The target is the PurS subunit of phosphoribosylformylglycinamidine synthase from a Bacteroidota bacterium.

Target sequence: MALYEVLVSVLLRPVLLDPEGETIARAIQRQGQPAVQGVRAGRAFLLYLQAPDPEAALRIADEVAQRLLHNPVVEIYLIHPPKAVPSQQAAPL

Starting nanobody, numbered sequentially like the target: QVQLQESGGGLVQAGGSLRLSCAASGRTSGLYTMAWFRQTPGKEREFVAAIWLLEDETLYADSVKGRLTISRGNAKNTVSLQMNVLKPDDTAVYYCAANSYQGFGGYQYWGQGTQVTVSS

Co-folded model of the target and the binder:
């Protein structure tokens, strides 16, 4: 068993309008960064979980994201590569 | 949806090298992770390596200890497994696997497998 940090990003499905993202993109452009052509806003969840290996950490994160972290009607999620947490950083956040 | 085709398997002597390739076709725009697994008869399928296509991050099973390297292939939606210093214990059917944005605990798409045989 080891402690893993797994980032889960939750965004609106790409076909849906994202008014928050559009507002942010326009603000960035007005402040002089036109290279930013669009923004999709969302939520991120940083999971700290115990698993025997990183593949198991991915399975646990996927189950949690699917059941509890997103609304499948309007949202998608991405599970980022798991990172092992060194023992001295295992203190709770 | 997505079809995966492995290639590059074969017979090789111990200590030799082999390069496997996996090409994804079909609705590939949503692919997020690709991976290699291997299986010997009578045993469970064993994880070998994975690559996150967006982050370009990799993960390896301890059993392959830097002898095997997953990387993107030359062609779009292709991954490779470079296999060096091969041992008889590496003999198995090697499967390419992939999943899409929602990332499941298992992989959604699997190839048919390619046989790798390492002789003494």
């Amino acid at each position: 068993m080891a402690l893993y940090e797994v980032l889960v990003s939750v965004l609106l499905r790409p076909v849906l309008l994202d008014p928050e993202g559009e507002t942010i993109a326009r603000a960035i452009q007005r402040q002089g960064q036109p290279a930013v052509q669009g923004v999709r806003a969302g939520r991120a969840f940083l999971l700290y979980l115990q698993a025997p290996d990183p593949e198991a950490a991915l399975r646990i994160a996927d189950e949690v994201a699917q059941r509890l972290l997103h609304n499948p009607v309007v949202e998608i999620y991405l599970i980022h590569p798991p990172k092992a947490v060194p023992s001295q950083q295992a203190a709770p956040l | 949806q997505v079809q995966l085709q492995e290639s590059g398997g074969g017979l090789v002597q111990a200590g030799g090298s082999l390069r496997l390739s996996c090409a994804a076709s079909g609705r590939t725009s949503g692919l997020y992770t690709m991976a290699w697994f291997r299986q010997t008869p009578g045993k469970e399928r064993e994880f070998v390596a994975a690559i996150w296509l967006l982050e370009d991050e990799t993960l390896y099973a301890d059993s392959v200890k830097g002898r095997l390297t997953i990387s993107r292939g030359n062609a779009k939606n292709t991954v490779s497994l470079q296999m060096n210093v091969l041992k008889p214990d590496d003999t198995a059917v090697y499967y390419c696997a992939a999943n899409s944005y929602q990332g499941f605990g298992g992989y959604q798409y699997w190839g048919q497998g390619t046989q790798v045989t390492v002789s003494s």

All structures and binding changes here are computed rather than measured, reflecting how a predictive model judges each variant's interface.

The first mutant combines L59F in the binder's CDR2 with F104Y and G105K in CDR3. Its parent, the best design so far, is the starting nanobody, which has no reliable pose and so no assignable contacts. Predicted affinity falls. The mutant is not placed reliably either, so the cost of two added rings or ring substituents cannot be separated from that of the new positive charge.

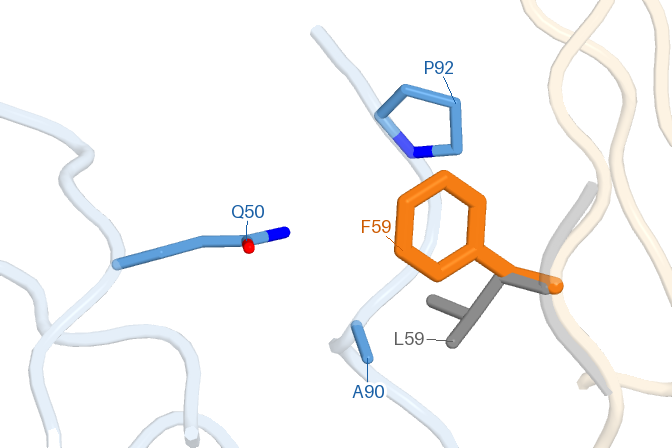
L59F is shown near target Q50, A90 and P92, with the old binder laid onto the new pose, the old side chain gray, the new one orange and target residues blue. Here and below, any dashes link polar atoms that lie close in one sampled model; the text counts only contacts that most of the models share.

Y32S in CDR1, E55L in CDR2 and F104L in CDR3 come next, again at positions without known partners. The modelled interface deteriorates. Two aromatic rings and a negative charge disappear together, and with the pose still uncertain, no single loss can be blamed.

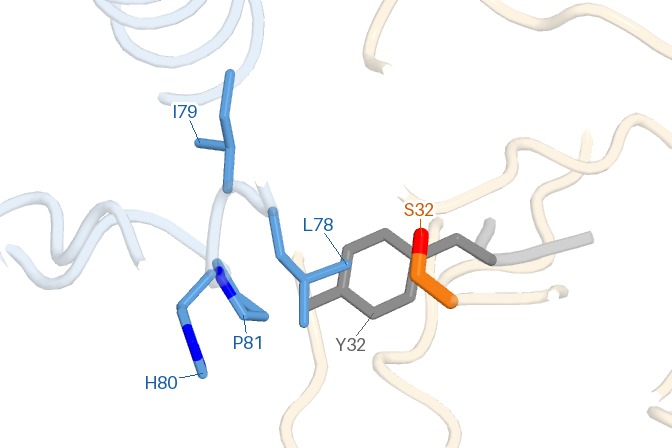
Y32S is shown with target L78, I79, H80 and P81.

E55A alone trims the binder's CDR2 glutamate, whose contacts are undefined, to a methyl group. The result is a fall in predicted affinity. No dependable pose emerges, but the isolated change suggests that the glutamate's reach or charge is useful.

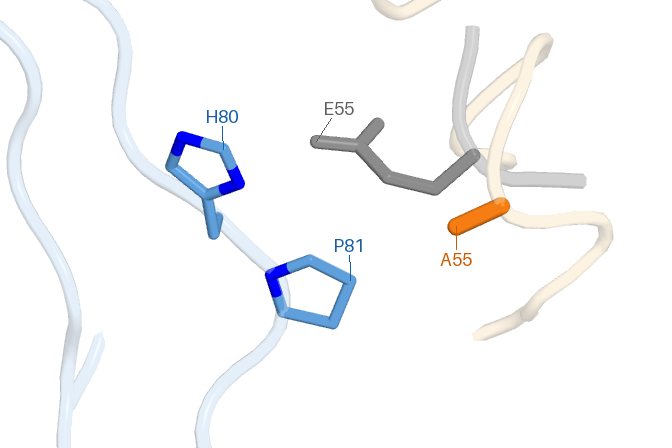
E55A is shown with target H80 and P81.

W52Y exchanges the CDR2 tryptophan, also without assigned contacts, for a smaller aromatic residue. The modelled interface deteriorates, and the binder's placement stays unresolved. An aromatic ring as such appears insufficient to replace the indole.

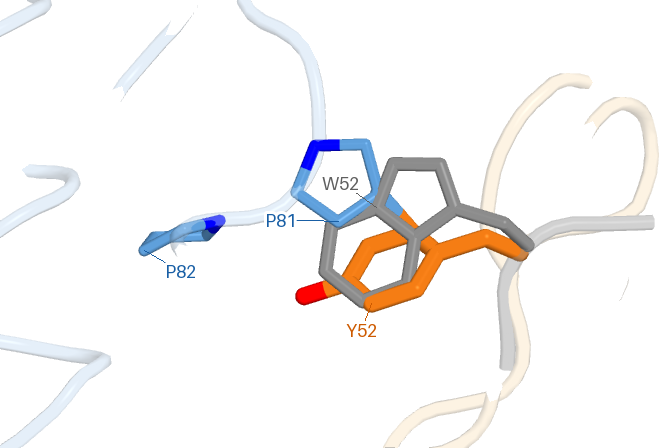
W52Y is shown near target P81 and P82, with the old binder laid onto the new pose.

W52M puts a flexible, nonpolar side chain in place of the same tryptophan. Predicted affinity falls here too. There are no trustworthy contacts to compare, but both results would fit a need for tryptophan's broad, flat surface or its ring NH.

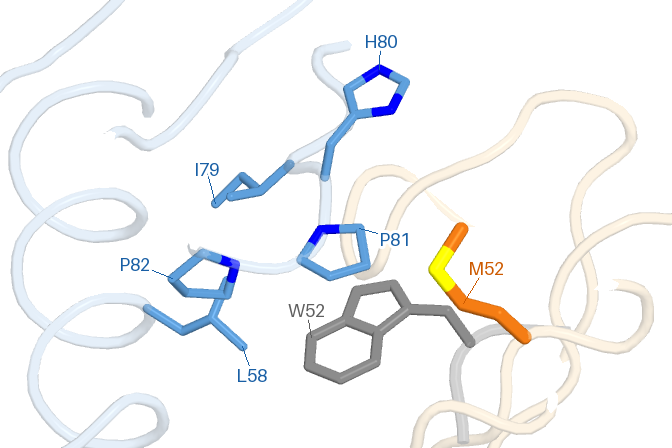
W52M is shown with target L58, I79, H80, P81 and P82.

The next mutant joins E55D in CDR2 to Y101S and G103T in CDR3, none of which has an established partner. Its modelled interface deteriorates and its pose remains uncertain. Aspartate keeps the charge on a shorter side chain, but the accompanying loss of a ring and a flexible glycine prevents any conclusion about length.

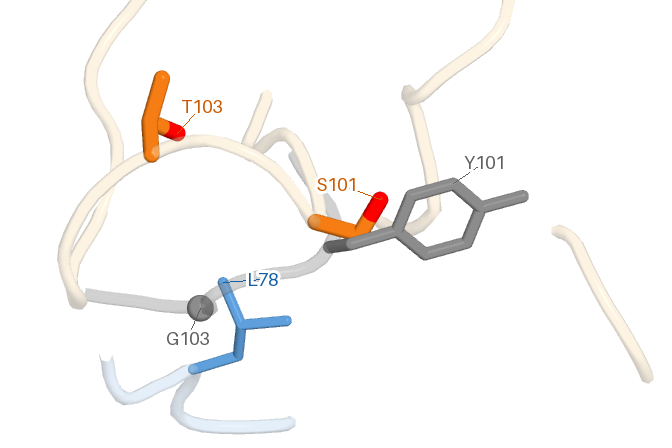
Y101S and G103T are shown near target L78, with the old binder laid onto the new pose.

F104M replaces a CDR3 phenylalanine of unknown contacts with a more pliable hydrophobic residue. Predicted affinity is essentially unchanged, and the parent is retained. Neither design docks convincingly, so the ring seems to offer little advantage in this background.

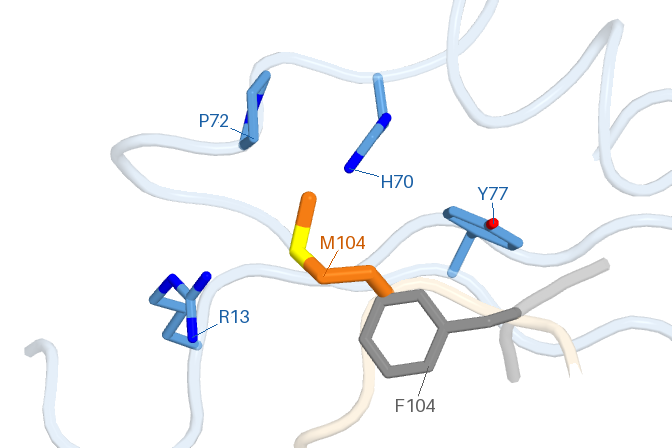
F104M is shown near target R13, H70, P72 and Y77, with the old binder laid onto the new pose.

N99D, S100R and F104A add a pair of opposite charges to CDR3 and remove that same ring, all at positions with no defined contacts. The modelled interface holds about level. Without a settled pose, the substitutions could be individually neutral or could offset one another, and none is kept.

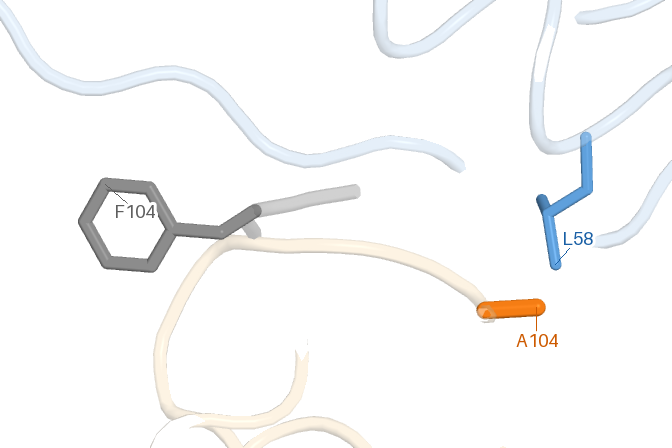
F104A is shown near target L58, with the old binder laid onto the new pose.

Y32F, W52I and G105A alter one residue in each CDR, still with no parental contacts to go on. Predicted affinity falls, and no reliable pose appears. The result agrees with the earlier replacements of binder W52, although the lost hydroxyl at 32 or the added methyl at 105 may contribute.

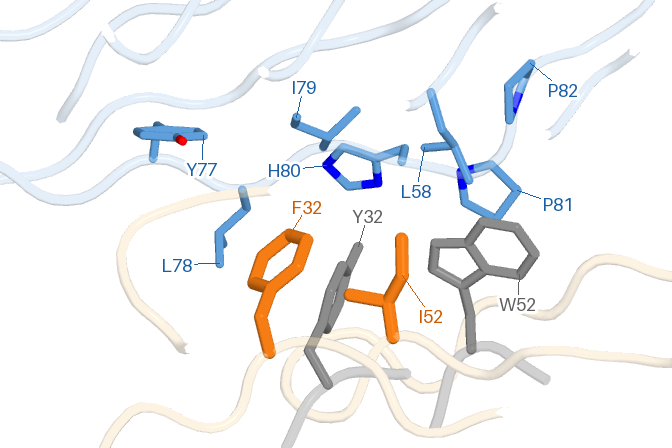
W52I and Y32F are shown with target L58 and the stretch from Y77 to P82.

F104L, G105S and Y107M change three CDR3 residues that likewise lack assigned partners. The modelled interface improves, and a defined pose appears for the first time. Binder L104 rests against L58 on a target helix, while binder S105 hydrogen bonds through both backbone and side chain to target D62, one turn along. Binder M107 makes no persistent contact. A nonpolar side chain beside the leucine and donors beside the aspartate plausibly suit this helix, though no substitution can be credited alone. All three are carried forward in the new parent.

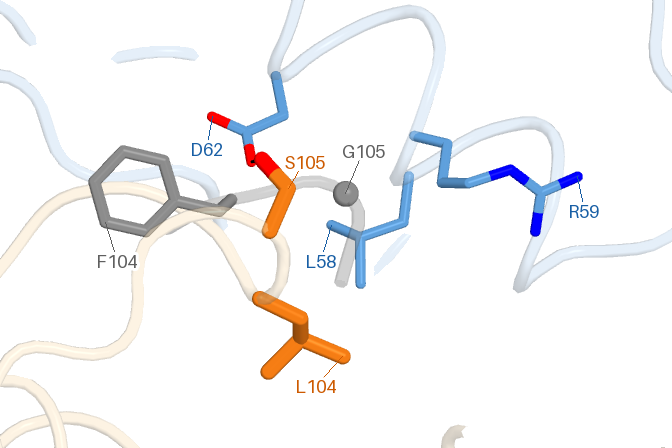
F104L and G105S are shown with target L58, R59 and D62.

Y32F, Y101L and L104M are made on this parent, in which binder Y32 lies against target L78 and hydrogen bonds to target H80. Binder Y101 touches target I76, and binder L104 touches target L58. Predicted affinity falls. The new F32 packs against target L78, I79 and H80 but has no hydroxyl for the hydrogen bond, and L101 only grazes target residues 76 to 79. M104 still reaches target L58, while binder S105 loses its backbone bond to target D62. The two lost hydrogen bonds and looser packing at 101 probably outweigh the wider contact at 32.

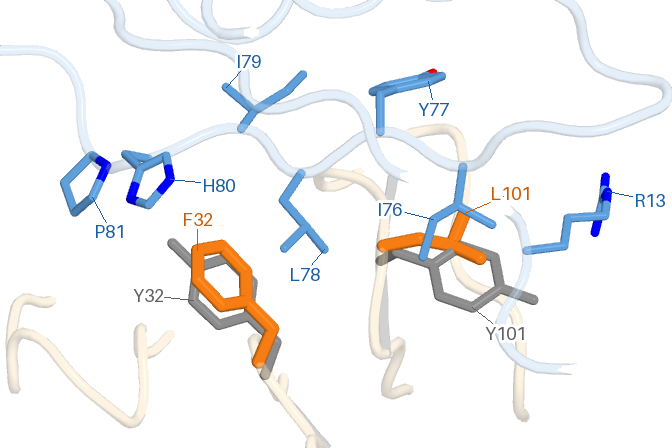
Y32F and Y101L are shown with target R13 and residues I76 to P81.

The next substitutions are E55Y, Y101F and L104V. In the parent, binder E55 hydrogen bonds to target H80 and lies against target P81, while binder Y101 and L104 meet target I76 and L58, respectively. The modelled interface deteriorates sharply, and the pose is no longer reliable. Losing a carboxylate suited to the histidine is a plausible cause, consistent with E55A, but the missing hydroxyl at 101 and shorter side chain at 104 may also matter.

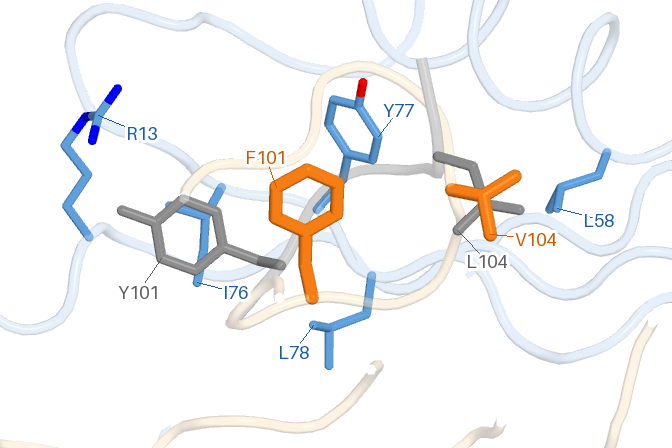
Y101F and L104V are shown with target R13, L58, I76, Y77 and L78, with the mutant laid onto the parent's pose.

E57L changes a single CDR2 residue, a glutamate that packs against target P81 and forms a salt bridge with target K83. Predicted affinity falls steeply. The binder can no longer be placed with confidence. Leucine could in principle cover a proline, but it offers nothing to the lysine's charge, so this target loop appears to favor a polar, preferably acidic, partner.

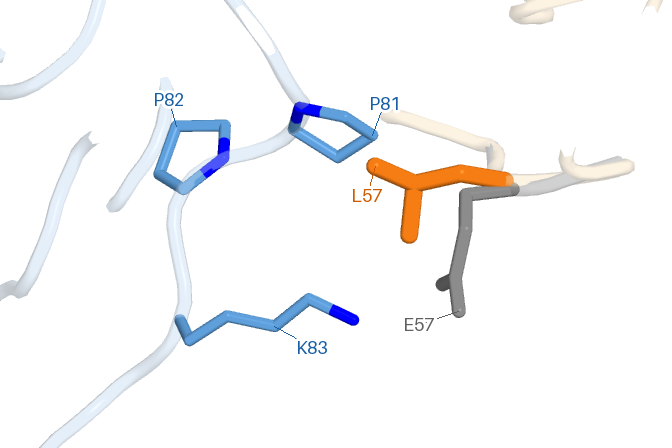
E57L is shown with target P81, P82 and K83, with the mutant laid onto the parent's pose.

E57S changes the same salt-bridging glutamate, together with Q102F and L104F. Binder Q102 packs against target Y77 and shares a backbone hydrogen bond with it, and binder L104 lies on target L58. The modelled interface deteriorates, although a pose survives. The new S57 keeps contact with target P81 but loses the salt bridge. F102 leaves the target strand for L58, and F104 spreads across target E55, L58 and R59. Binder Y32 gains a hydrogen bond to the backbone of target I79, while binder E55 loses its bond to target H80. Extra aromatic packing on the helix apparently does not repay the polar contacts given up.

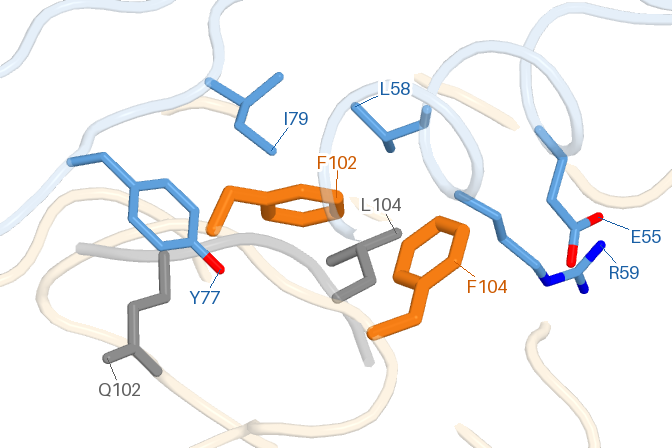
L104F and Q102F are shown with target E55, L58, R59, Y77 and I79.

Y101F, Q102H and G106L all lie in CDR3. The original residues respectively touch target I76, pair with target Y77 and brush target D62. Predicted affinity drops by a large margin, and no dependable pose remains. A leucine replacing glycine could crowd the aspartate or restrict the loop, but the changes beside the target strand are equally possible causes.

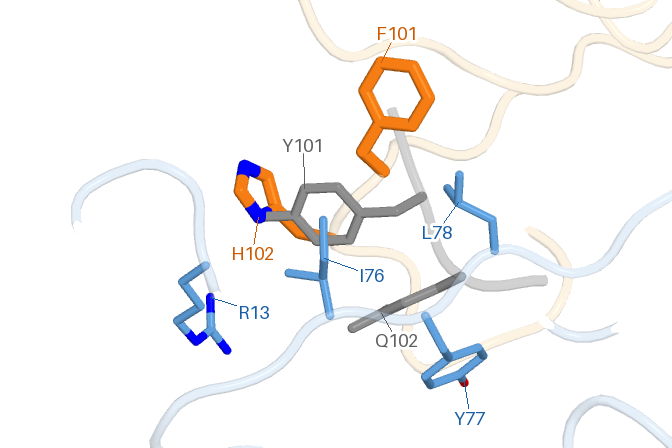
Y101F and Q102H are shown with target R13, I76, Y77 and L78.

Y101H alone replaces the binder tyrosine that rests on target I76. The modelled interface improves, making this mutant the parent. The histidine touches the same isoleucine, so the contacts do not explain the gain. Its smaller polar ring may simply fit better in this arrangement of CDR3.

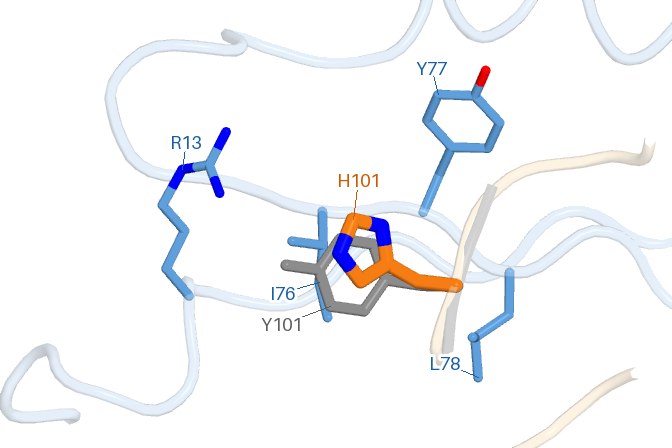
Y101H is shown with target R13, I76, Y77 and L78.

Y32F, E55I and L59I follow. Binder Y32 and E55 each hydrogen bond to target H80 and pack against target L78 and P81, respectively, while binder L59 covers P54 and E55 on the target helix. A large fall in predicted affinity results, and the pose becomes uncertain. Neither phenylalanine nor isoleucine can hydrogen bond through its side chain, so the histidine loses both partners at once. This is a likely explanation, although the altered branching at 59 is not tested separately.

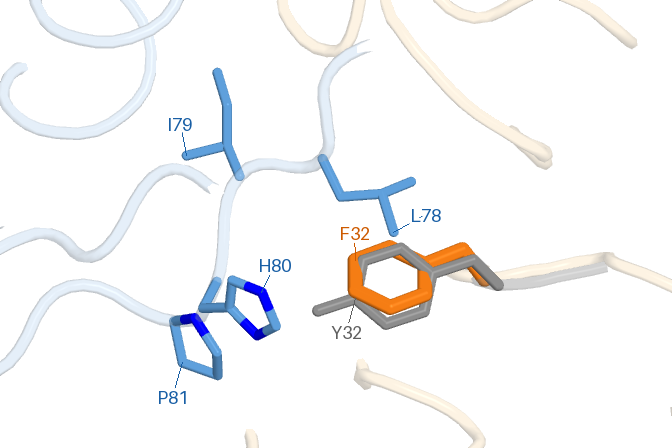
Y32F is shown with target L78, I79, H80 and P81.

E57R, L59W and L104M replace, in order, the binder residue that meets target P81 and K83, the one covering target P54 and E55, and the one on target L58. The modelled interface deteriorates greatly, and the pose shifts. R57 only skims target P81, W59 lies on target E55 and L58, and M104 keeps target L58 while adding a backbone hydrogen bond to target D62. Binder Y32 gains contact with target I76 but loses its bond to H80, and binder W52 packs against target I79 instead of bonding to its backbone. In the framework, K65 forms a salt bridge with target E55 as F47 loses contact with it. Charge reversal near the target lysine and added bulk at 59 probably displace the binder, and the new contacts do not compensate.

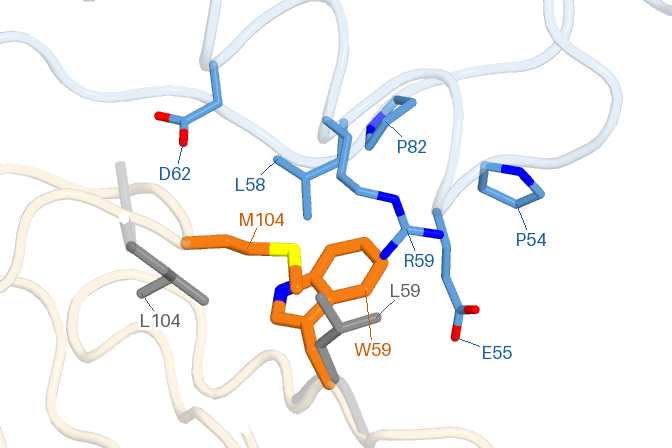
L59W and L104M are shown with target P54, E55, L58, R59, D62 and P82, with the old binder laid onto the new pose.

S100R, H101Y and Q102G change three consecutive CDR3 residues. Binder S100 lightly touches target L78, H101 rests on target I76, and Q102 has its packing contact and backbone bond with target Y77. Predicted affinity rises, and all three substitutions are kept. The restored Y101 now packs against target D62, Y77 and I79, hydrogen bonds to that aspartate and pairs backbone to backbone with I79. R100 and G102 only brush target L78 and I79, respectively. Binder G103 and S105 lose their backbone bonds to target D62, and binder L59 loses contact with target E55. Since tyrosine sat differently in the earlier parent, its new neighbors probably allow it to bridge helix and strand. Glycine's flexibility is a plausible reason, but its effect is not separated from the arginine's.

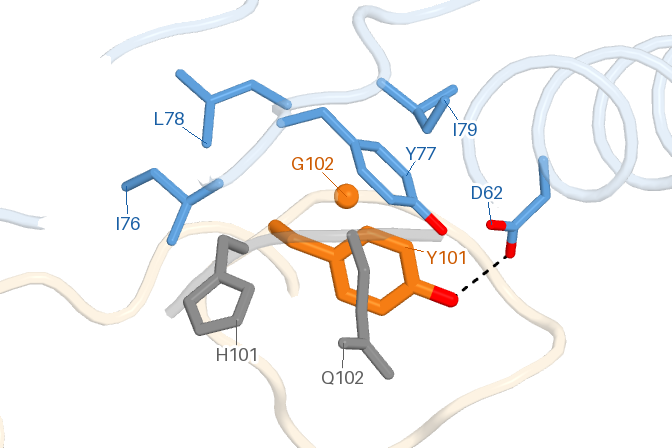
H101Y and Q102G are shown with target D62, I76, Y77, L78 and I79.

This mutant is the best design overall, differing from the start by S100R, Q102G, F104L, G105S and Y107M. Its predicted affinity is far higher than that of the starting nanobody, and its interface is modelled with moderate confidence.

Final sequence: QVQLQESGGGLVQAGGSLRLSCAASGRTSGLYTMAWFRQTPGKEREFVAAIWLLEDETLYADSVKGRLTISRGNAKNTVSLQMNVLKPDDTAVYYCAANRYGGLSGMQYWGQGTQVTVSS

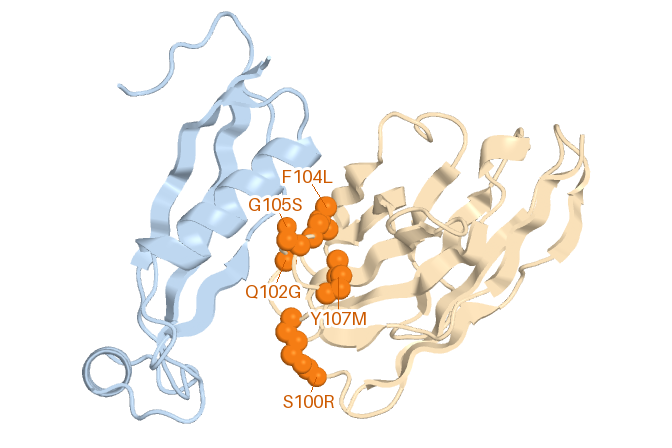
The whole final complex is shown with the target pale blue, the binder pale orange and the side chains that differ from the start as orange spheres.

The predictions favor a binder that spans the target helix from P54 to D62, the strand from Y77 to I79 and the loop from H80 to K83. On the loop side, they favor tryptophan at binder position 52, where it packs against target L58, H80, P81 and P82 and hydrogen bonds to the backbone of I79. Around it, binder Y32 covers target L78 and joins binder E55 in hydrogen bonding to target H80, while binder E57 pairs with target K83.

On the helix, the models favor moderately sized hydrophobic residues, with binder L104 on target L58 and binder L59 on target P54, supported by framework F47 against target E55. Binder position 101 suits a ring that can hydrogen bond: histidine is preferred beside S100 and Q102, whereas tyrosine beside R100 and G102 reaches both target D62 and the strand. The binder's own framework D62 remains close to target D53, a potential repulsion that is untested.

The predictions argue against replacing binder W52, removing the acids at 55 and 57, or stripping target H80 of its hydrogen bond partners. Mutants with bulkier aromatics at binder 59, 102 or 104 also fare poorly, though always alongside other substitutions. Throughout, added hydrophobic contact is not predicted to make up for the loss of well-matched polar interactions.